The starting design was a nanobody of 112 residues, modelled against the helical surface of a four helix bundle protein from Luteitalea. The target sequence may represent only one domain of that protein.

Target: MSELPRQDLVARARVFSVRLLKVCEGLFRDPGCSRRFVENLAAAGTAIGQNLSEAQSSMSRRQMAQCYRVALRESREARHSLQIVHDLHKGDASEVAWLAGEANEFIAMLVTSVRRLDEPADRDGSLR

Starting nanobody: EVQLVESGGGLVQAGGSLRLSCVASGITDDFNVLAWYRQPPGNERDWVATIYKDNINYADSVKGRFTVSRDNAKNTLYLQMNSLEPEDTATYYCWDDLDQIWGQGTLVTVSS

Predicted starting complex, target first:
């Protein structure tokens, strides 16, 4: 059971990335959207799947947790940018909403994954 | 502006139950993840549970004893804590992931 969610996340993140990049194509053509803003959104959103895939090939729990922390940060960045897109009333509203929802699903799952991987044998009183 | 107000903490004997509330305002469910954290005395904050729509995840130490629920009409997040142990003694915080803000915290003390 625990192994299936990781495989599902990478495939899910690929679907997210494709749909994100399609929204970004439209935003790049919008003169009201900063090119740098759209580039940052595309970069953050595609990095989620890149880091999830790298976590699958990690050599240690510590390396895996590090990849998940990056994916988590990227998911939060993508969500923030998608909220801005939504507030500007840009892009297809249903796609923007779907993408923001998926970013939240990644965040919820990655918070869990990072915390479970960070639980050492010695509890919080130890220096690391 | 989003605000979080926790309530429901108190003193309870081991084996007892408490329900915490967090009134959250502002952003729609589509853009927000909410969570419960706790900070035991003299320790760092520990993750307890996360909720987004129907996706709910718990820390292993509380799974089966704690239940998160949400009342969207009241913008309120709940934490039902059953079978409490002295190790559950902590200040419990609500976390709004979208806005990156904490509530003020509510103290739970579990006595032997």
């Amino acid at each position: 059971m625990s192994e299936l969610p990781r495989q599902d996340l990478v495939a899910r993140a690929r679907v997210f990335s494709v749909r994100l990049l399609k929204v970004c194509e439209g935003l790049f053509r919008d003169p009201g959207c900063s090119r740098r803003f759209v580039e940052n959104l595309a970069a953050a959103g595609t990095a989620i799947g890149q880091n999830l895939s790298e976590a699958q090939s990690s050599m240690s729990r510590r390396q895996m947790a590090q990849c998940y922390r990056v994916a988590l940060r990227e998911s939060r960045e993508a969500r923030h940018s998608l909220q801005i897109v939504h507030d500007l009333h840009k892009g297809d509203a249903s796609e923007v909403a779907w993408l923001a929802g998926e970013a939240n699903e990644f965040i919820a799952m990655l918070v869990t994954s990072v915390r479970r991987l960070d639980e050492p044998a010695d509890r919080d009183g130890s220096l690391r | 502006e989003v605000q979080l107000v926790e309530s429901g903490g108190g003193l309870v004997q081991a084996g007892g139950s408490l329900r915490l509330s967090c009134v959250a305002s502002g952003i729609t469910d589509d853009f927000n993840v909410l969570a419960w954290y706790r900070q035991p005395p003299g320790n760092e904050r520990d993750w307890v549970a996360t909720i987004y729509k129907d996706n709910i995840n718990y820390a292993d130490s509380v799974k089966g004893r704690f239940t998160v629920s949400r009342d969207n009409a009241k913008n309120t997040l709940y934490l039902q804590m059953n079978s409490l142990e002295p190790e559950d003694t902590a200040t419990y915080y609500c976390w709004d992931d979208l806005d990156q803000i904490w509530g003020q915290g509510t103290l739970v003390t579990v006595s032997s």

Residues are numbered sequentially along each chain, without an antibody numbering scheme. Nothing here was measured: the structures were predicted, and every judgment about binding was inferred from them.

The nanobody lay mainly along the target helix that runs through Gly101 to Arg116. From CDR1, Val33 touched the target's Asn104 and Ile107, and Phe31 rested against Gln83, His86 and Ala100. From CDR2, Thr50 met Ala108, Tyr52 covered Gly101, Asn104 and Glu105, Asn55 hydrogen-bonded to Glu105, and Asn57 touched Thr112. The framework also took part, with Trp47 against Val111, Thr112 and Arg115, and Asp60 paired with Arg116. CDR3 reached a neighboring helix, where Asp97 formed salt bridges with the target's Arg76 and Arg79, and Leu98 lay against Arg79 and Gln83. Each variant was built on the best design up to that point, the current lead, and compared with it.

K53R, in CDR2, left predicted affinity essentially unchanged. Neither lysine nor arginine made a persistent contact with the target in this pose, so exchanging one positive side chain for another had little to act on. The starting design remained the current lead.

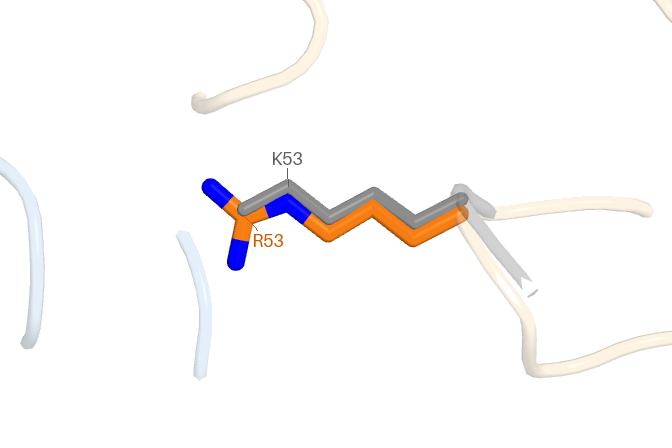
K53R, with the old side chain in gray and the new one in orange; target residues, blue in these close-ups, are too distant to appear here. These views use one predicted model apiece and draw its polar contacts as dashes; the text counts only contacts that most of the models share.

D30Y+N57L, spanning CDR1 and CDR2, was disfavored by the calculation. The binder's Asp30 had only grazed the target's Gly101 and Asn104, while Asn57 had rested on Thr112. With both polar residues replaced by more hydrophobic ones, the complex could not be modelled reliably. The loss could not be assigned to either substitution, and both were dropped.

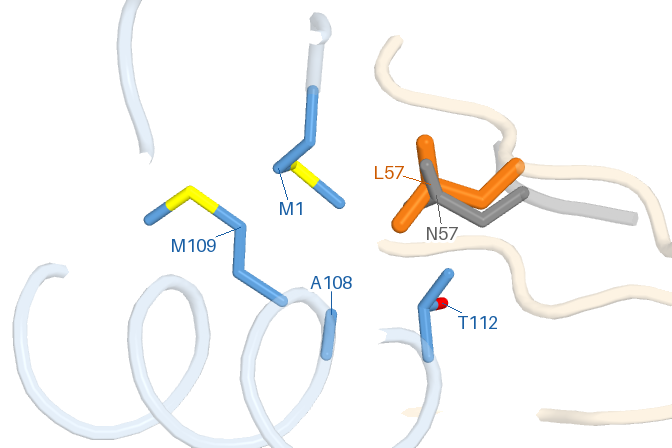
N57L near the target's Ala108, Met109 and Thr112.

With Y52S, in CDR2, predicted affinity increased. The tyrosine had spread over the target's Gly101, Asn104 and Glu105, whereas the small serine hydrogen-bonded to Glu105. The binder's Asp54 gained a backbone hydrogen bond to the same glutamate, despite bringing its own negative charge close, and Val33 now reached the target's Ala108. Removing the ring probably let the loop settle closer to the helix. This variant became the current lead.

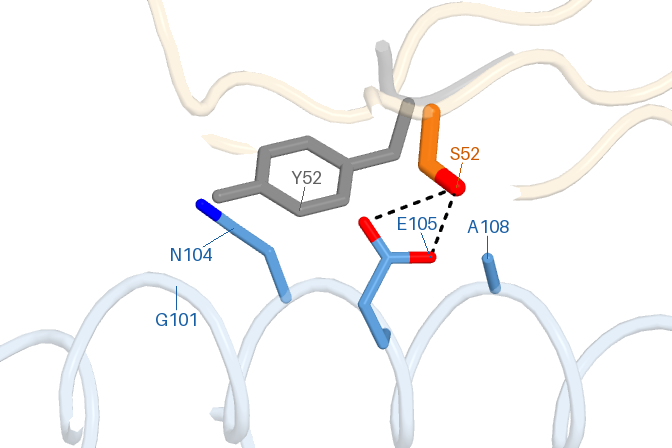
Y52S beside the target's Gly101, Asn104, Glu105 and Ala108.

The calculation favored L98E, in CDR3. Leucine had offered only nonpolar contact to the target's Arg79 and Gln83. Glutamate still lay along Arg79, but also hydrogen-bonded to Gln83 and Asn104, and the nanobody shifted on the target. A carboxylate can accept hydrogen bonds from amide side chains, which plausibly suited this polar site between the helices. Glu98 was carried forward.

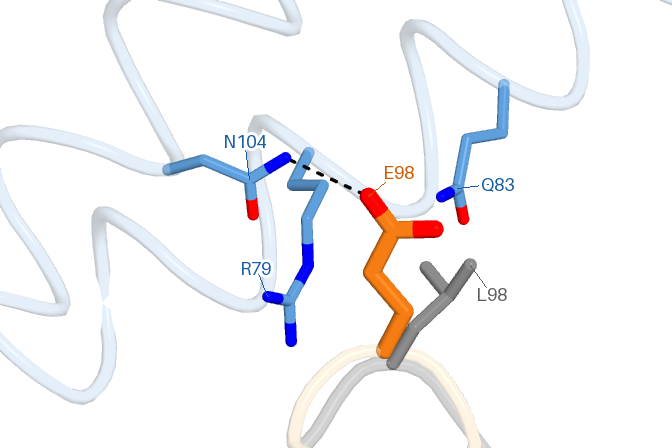
L98E among the target's Arg79, Gln83 and Asn104.

F31D, in CDR1, increased predicted affinity again. In the shifted pose, the binder's Phe31 engaged the target through a backbone hydrogen bond to Asn104, and aspartate preserved that bond. The contacts therefore did not explain the gain, although a ring that had lost its original partners may have been better replaced by a small, easily hydrated group. Asp31 joined the current lead.

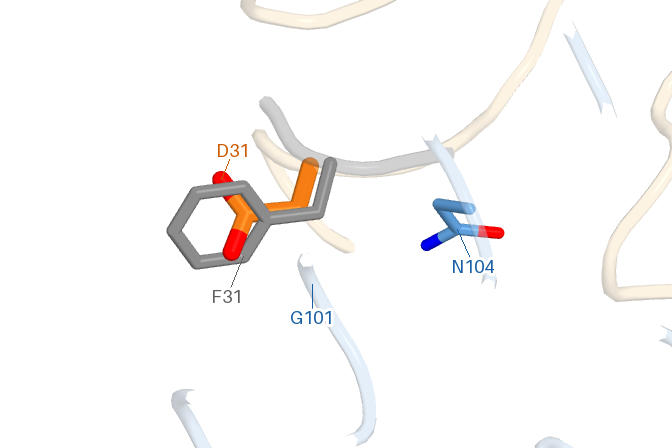
F31D next to the target's Gly101 and Asn104.

K53R was then applied to the current lead and was favored by the calculation. By now the binder's Lys53 made a backbone hydrogen bond to the target's Glu105. Arginine kept it, laid its side chain against Glu105 and formed a salt bridge with Glu102, at the price of approaching the positive Arg12. The intervening substitutions had apparently brought this position within reach of the acidic patch, giving value to a change that had earlier been neutral. Arg53 was retained.

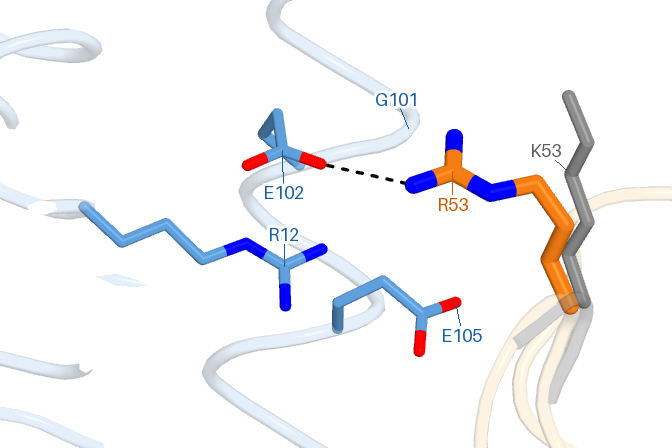
K53R with the target's Arg12, Gly101, Glu102 and Glu105.

D97E, in CDR3, caused a large decrease in predicted affinity. Glutamate still formed salt bridges with the target's Arg76 and Arg79 and newly touched Ile107, but the backbone hydrogen bond to Arg79 disappeared. Despite some gains elsewhere, the binder's Val33 lost Ile107, Trp47 lost Val111, and Asp46 lost a salt bridge with Arg115. The charge was the same, so the extra methylene seems to have disturbed the fit well beyond its own site. Asp97 stayed.

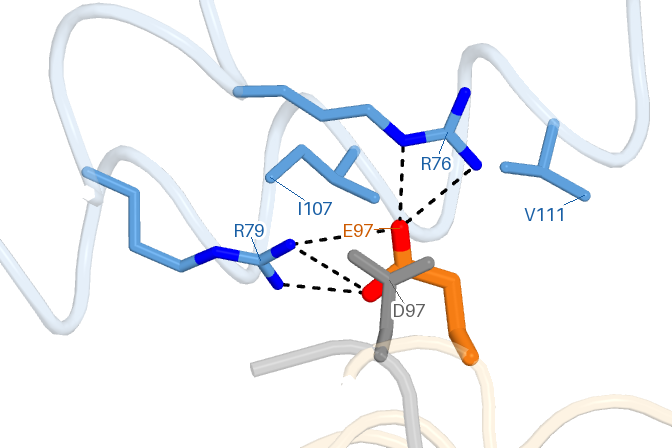
D97E beside the target's Arg76, Arg79, Ile107 and Val111.

V33I, in CDR1, was strongly disfavored by the calculation. Isoleucine touched the same target residues as valine, namely Asn104, Ile107 and Ala108. However, the binder's Trp47 parted from Val111 and its Thr50 from Ala108. Valine apparently filled the available space already, so that even one added carbon propped the neighboring surfaces apart. The current lead was unchanged.

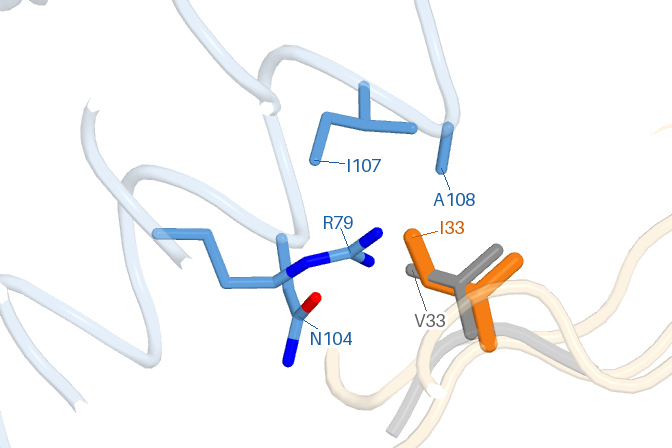
V33I facing the target's Asn104, Ile107 and Ala108.

Predicted affinity also fell steeply with V33H. Histidine kept contact with the target's Ile107 and Ala108 but not Asn104, and the binder's Asp31 lost its backbone hydrogen bond to that asparagine. A larger, polar ring was presumably a poor match for a tight and partly hydrophobic site, and valine was kept.

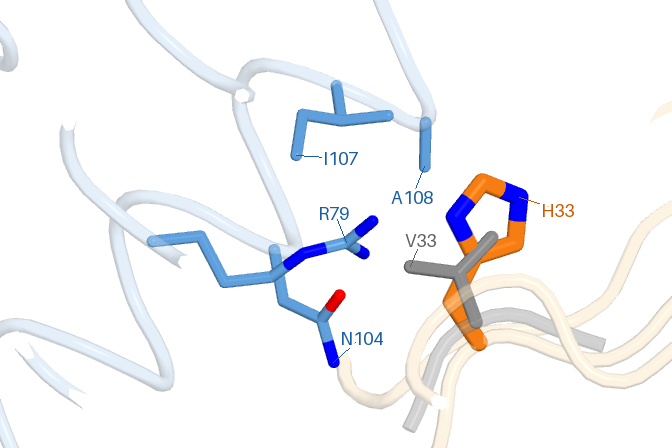
V33H facing the target's Asn104, Ile107 and Ala108.

R53E, a charge reversal in CDR2, decreased predicted affinity. The backbone hydrogen bond to the target's Glu105 survived, but the salt bridge with Glu102 was gone and the new carboxylate sat close to that of Glu105. Relief from the nearby Arg12 did not compensate, suggesting that the target's glutamates set the charge preference here. The current lead kept Arg53.

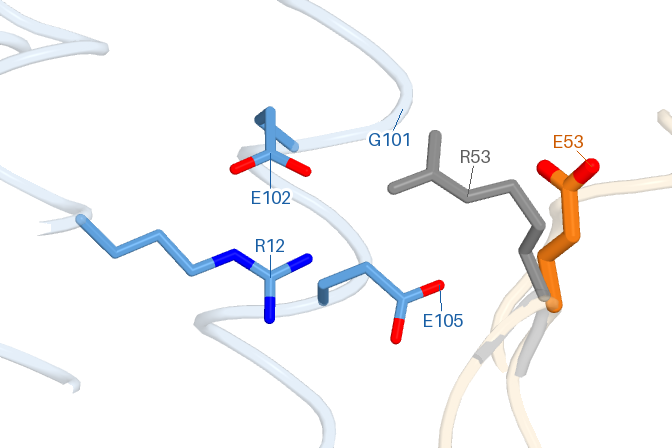
R53E near the target's Arg12, Glu102 and Glu105.

N57D, also in CDR2, made no appreciable difference to predicted affinity. Aspartate, much like asparagine in size, stayed against the target's Thr112 and added a hydrogen bond to it, while the binder's Trp47 lost contact with Val111. Gain and loss may have cancelled, and the substitution was not adopted.

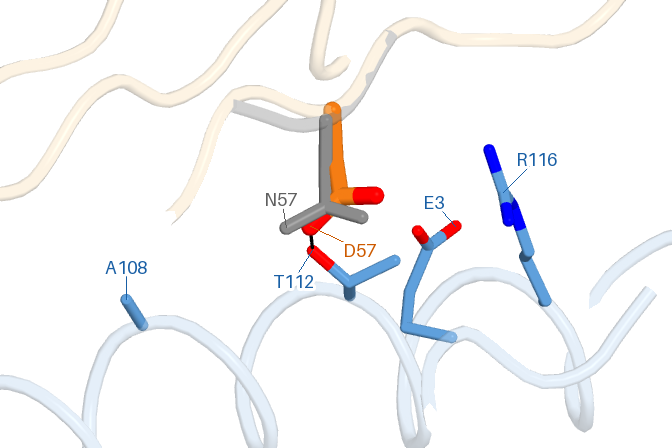
N57D beside the target's Ala108, Thr112 and Arg116.

The calculation heavily disfavored D97V, in CDR3. Valine could not reproduce the aspartate's salt bridges with the target's Arg76 and Arg79, and no dependable binding arrangement emerged. This suggested that the aspartate helped to locate the whole nanobody, and it remained in the current lead.

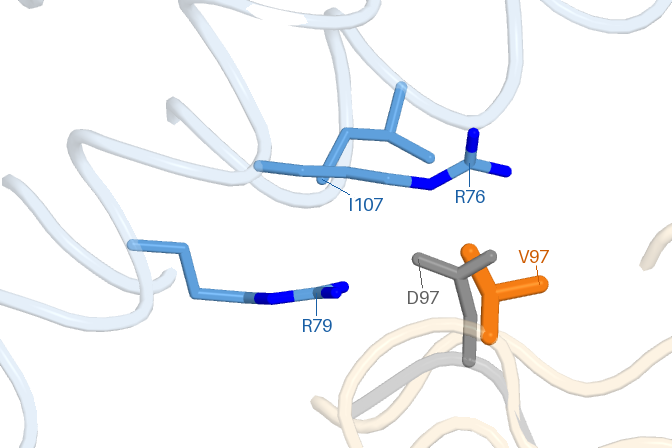
D97V laid onto the earlier design's pose, with the target's Arg76, Arg79 and Ile107.

T50I+N55Y, both in CDR2, increased predicted affinity. Isoleucine kept the threonine's contact with the target's Ala108 and extended to Val111, which the binder's Trp47 relinquished. Tyrosine gave up the asparagine's hydrogen bond to Glu105 and lay across Ala108, Met109 and Thr112. The binder's Asn57 gained a hydrogen bond to Arg116, while Asp54 lost both a salt bridge with Arg12 and an unfavorable approach to Glu102. Better coverage of the helix's nonpolar stretch was a plausible cause, though neither substitution could be credited alone. Both entered the current lead.

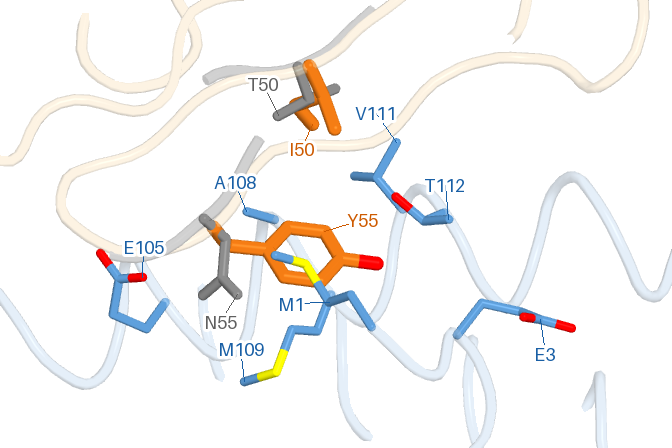
T50I+N55Y along the target's Glu105, Ala108, Met109, Val111 and Thr112.

Y58H, in CDR2, was neither favored nor disfavored by the calculation. The tyrosine's backbone had hydrogen-bonded to the target's Arg116, and histidine made no lasting contact. That bond apparently contributed little, and Tyr58 was left in place.

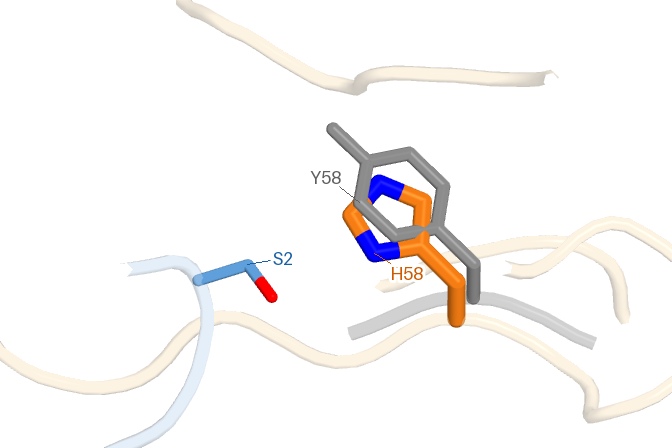
Y58H near the target's Ser2.

V33W+I50V, in CDR1 and CDR2, sharply decreased predicted affinity. The binder's Val33 and Ile50 had together covered the target's Asn104, Ile107, Ala108 and Val111. The variant adopted a different pose, with Trp33 against Ser60, Arg61, Met64 and Leu117, and Val50 against Met59. Difficulty accommodating tryptophan would fit the earlier results at position 33, but a contribution from I50V could not be excluded. Neither was kept.

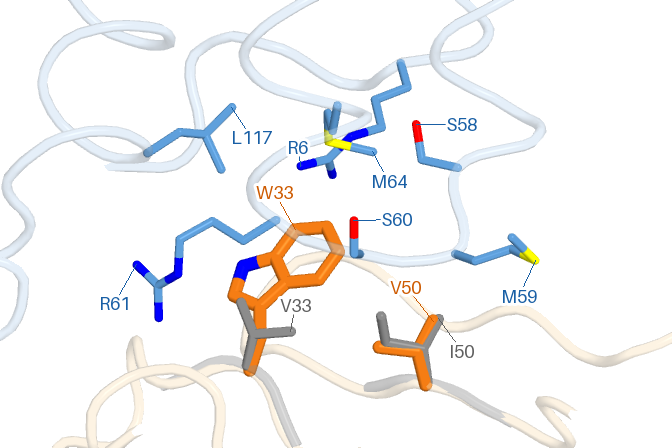
V33W+I50V, with the old binder laid onto the new pose, near the target's Met59, Ser60, Arg61, Met64 and Leu117.

I50M, in CDR2, was disfavored by the calculation. Methionine touched the target's Ala108 but missed Val111. The binder's Asn57 lost its hydrogen bond to Arg116, and Asp54 returned to the vicinity of Arg12 and Glu102. Hydrophobicity alone seemed insufficient, with the branched isoleucine fitting better than a longer, flexible chain. Ile50 stayed.

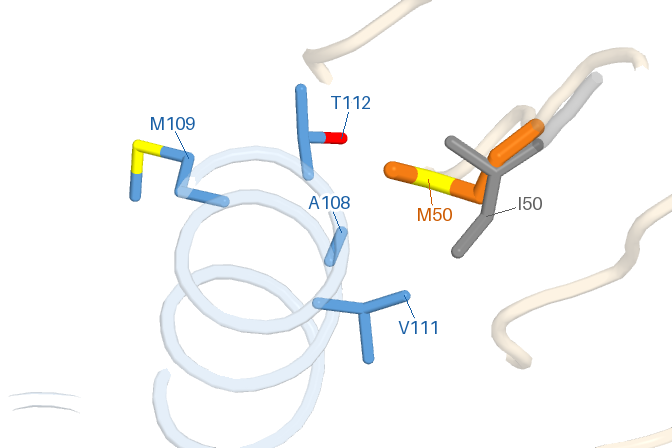
I50M against the target's Ala108, Met109, Val111 and Thr112.

Predicted affinity held about level with Y55T, in CDR2. Threonine kept contact with the target's Ala108 and traded Met109 and Thr112 for side-chain and backbone hydrogen bonds to Glu105. The binder's Asn57 switched its hydrogen bond from Arg116 to Thr112. Position 55 thus appeared able to use either polar bonding or aromatic coverage, hinting that Ile50 mattered more in the earlier pair. The current lead retained Tyr55.

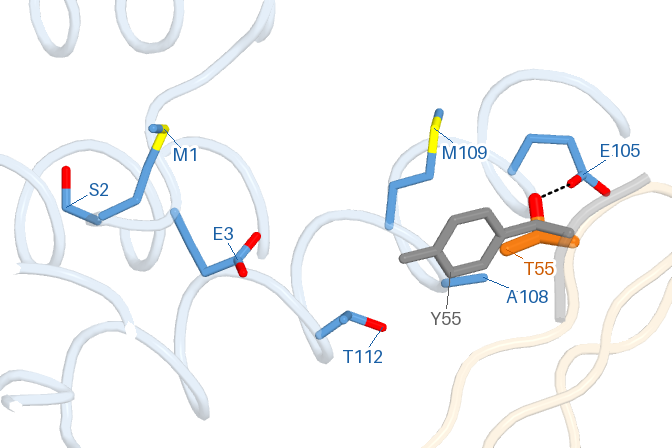
Y55T with the target's Glu105, Ala108, Met109 and Thr112.

D97Q, in CDR3, lowered predicted affinity by a wide margin. Neutral glutamine hydrogen-bonded to the target's Arg76 and touched Ile107, but lost the aspartate's salt bridges and its backbone bond to Arg79. The binder's Glu98 paired with Arg79 instead and let go of Asn104, while Val33 lost Ile107. Together with the glutamate and valine variants, this suggested that the site needed both negative charge and short reach. The substitution was discarded.

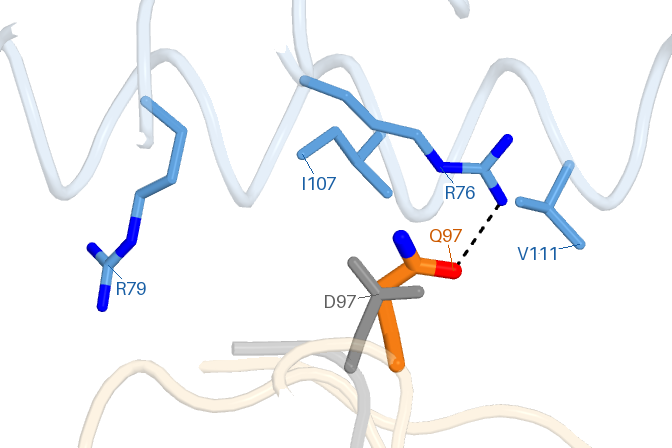
D97Q beside the target's Arg76, Arg79, Ile107 and Val111.

The best design overall carried F31D+T50I+Y52S+K53R+N55Y+L98E. Its predicted affinity was far higher than that of the starting nanobody, and its interface was modelled with confidence.

Final nanobody: EVQLVESGGGLVQAGGSLRLSCVASGITDDDNVLAWYRQPPGNERDWVAIISRDYINYADSVKGRFTVSRDNAKNTLYLQMNSLEPEDTATYYCWDDEDQIWGQGTLVTVSS

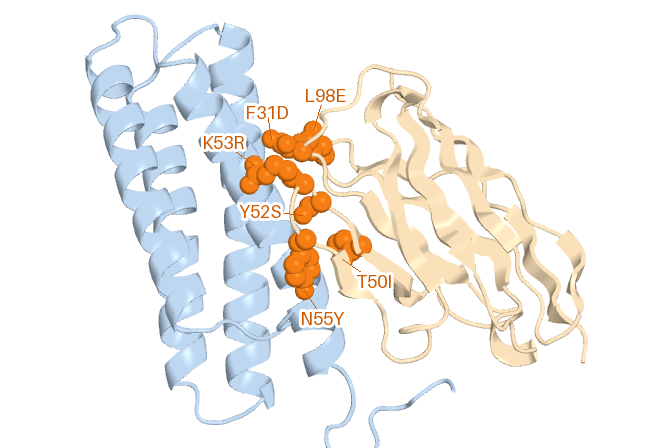
The whole final complex, with the target in pale blue, the binder in pale orange and the side chains that differ from the start as orange spheres.

For this target, the predictions favored a close nonpolar fit flanked by matched polar groups. The most sensitive binder positions were Asp97, a short acid facing the target's Arg76 and Arg79, and Val33, a small hydrophobe against Asn104, Ile107 and Ala108. Branched Ile50 extended the nonpolar contact to Val111. Around this center, the calculation preferred a small hydroxyl at 52 for Glu105, arginine at 53 for Glu102, glutamate at 98 between Arg79 and Asn104, and aspartate over phenylalanine at 31. The framework's Asp46, Trp47 and Asp60 engaged the target's Thr112, Arg115 and Arg116, although their importance was not tested, and positions 55, 57 and 58 tolerated some change. The predictions argued against extra bulk at 33, a longer or uncharged residue at 97, methionine at 50, tyrosine at 52 and a negative charge at 53.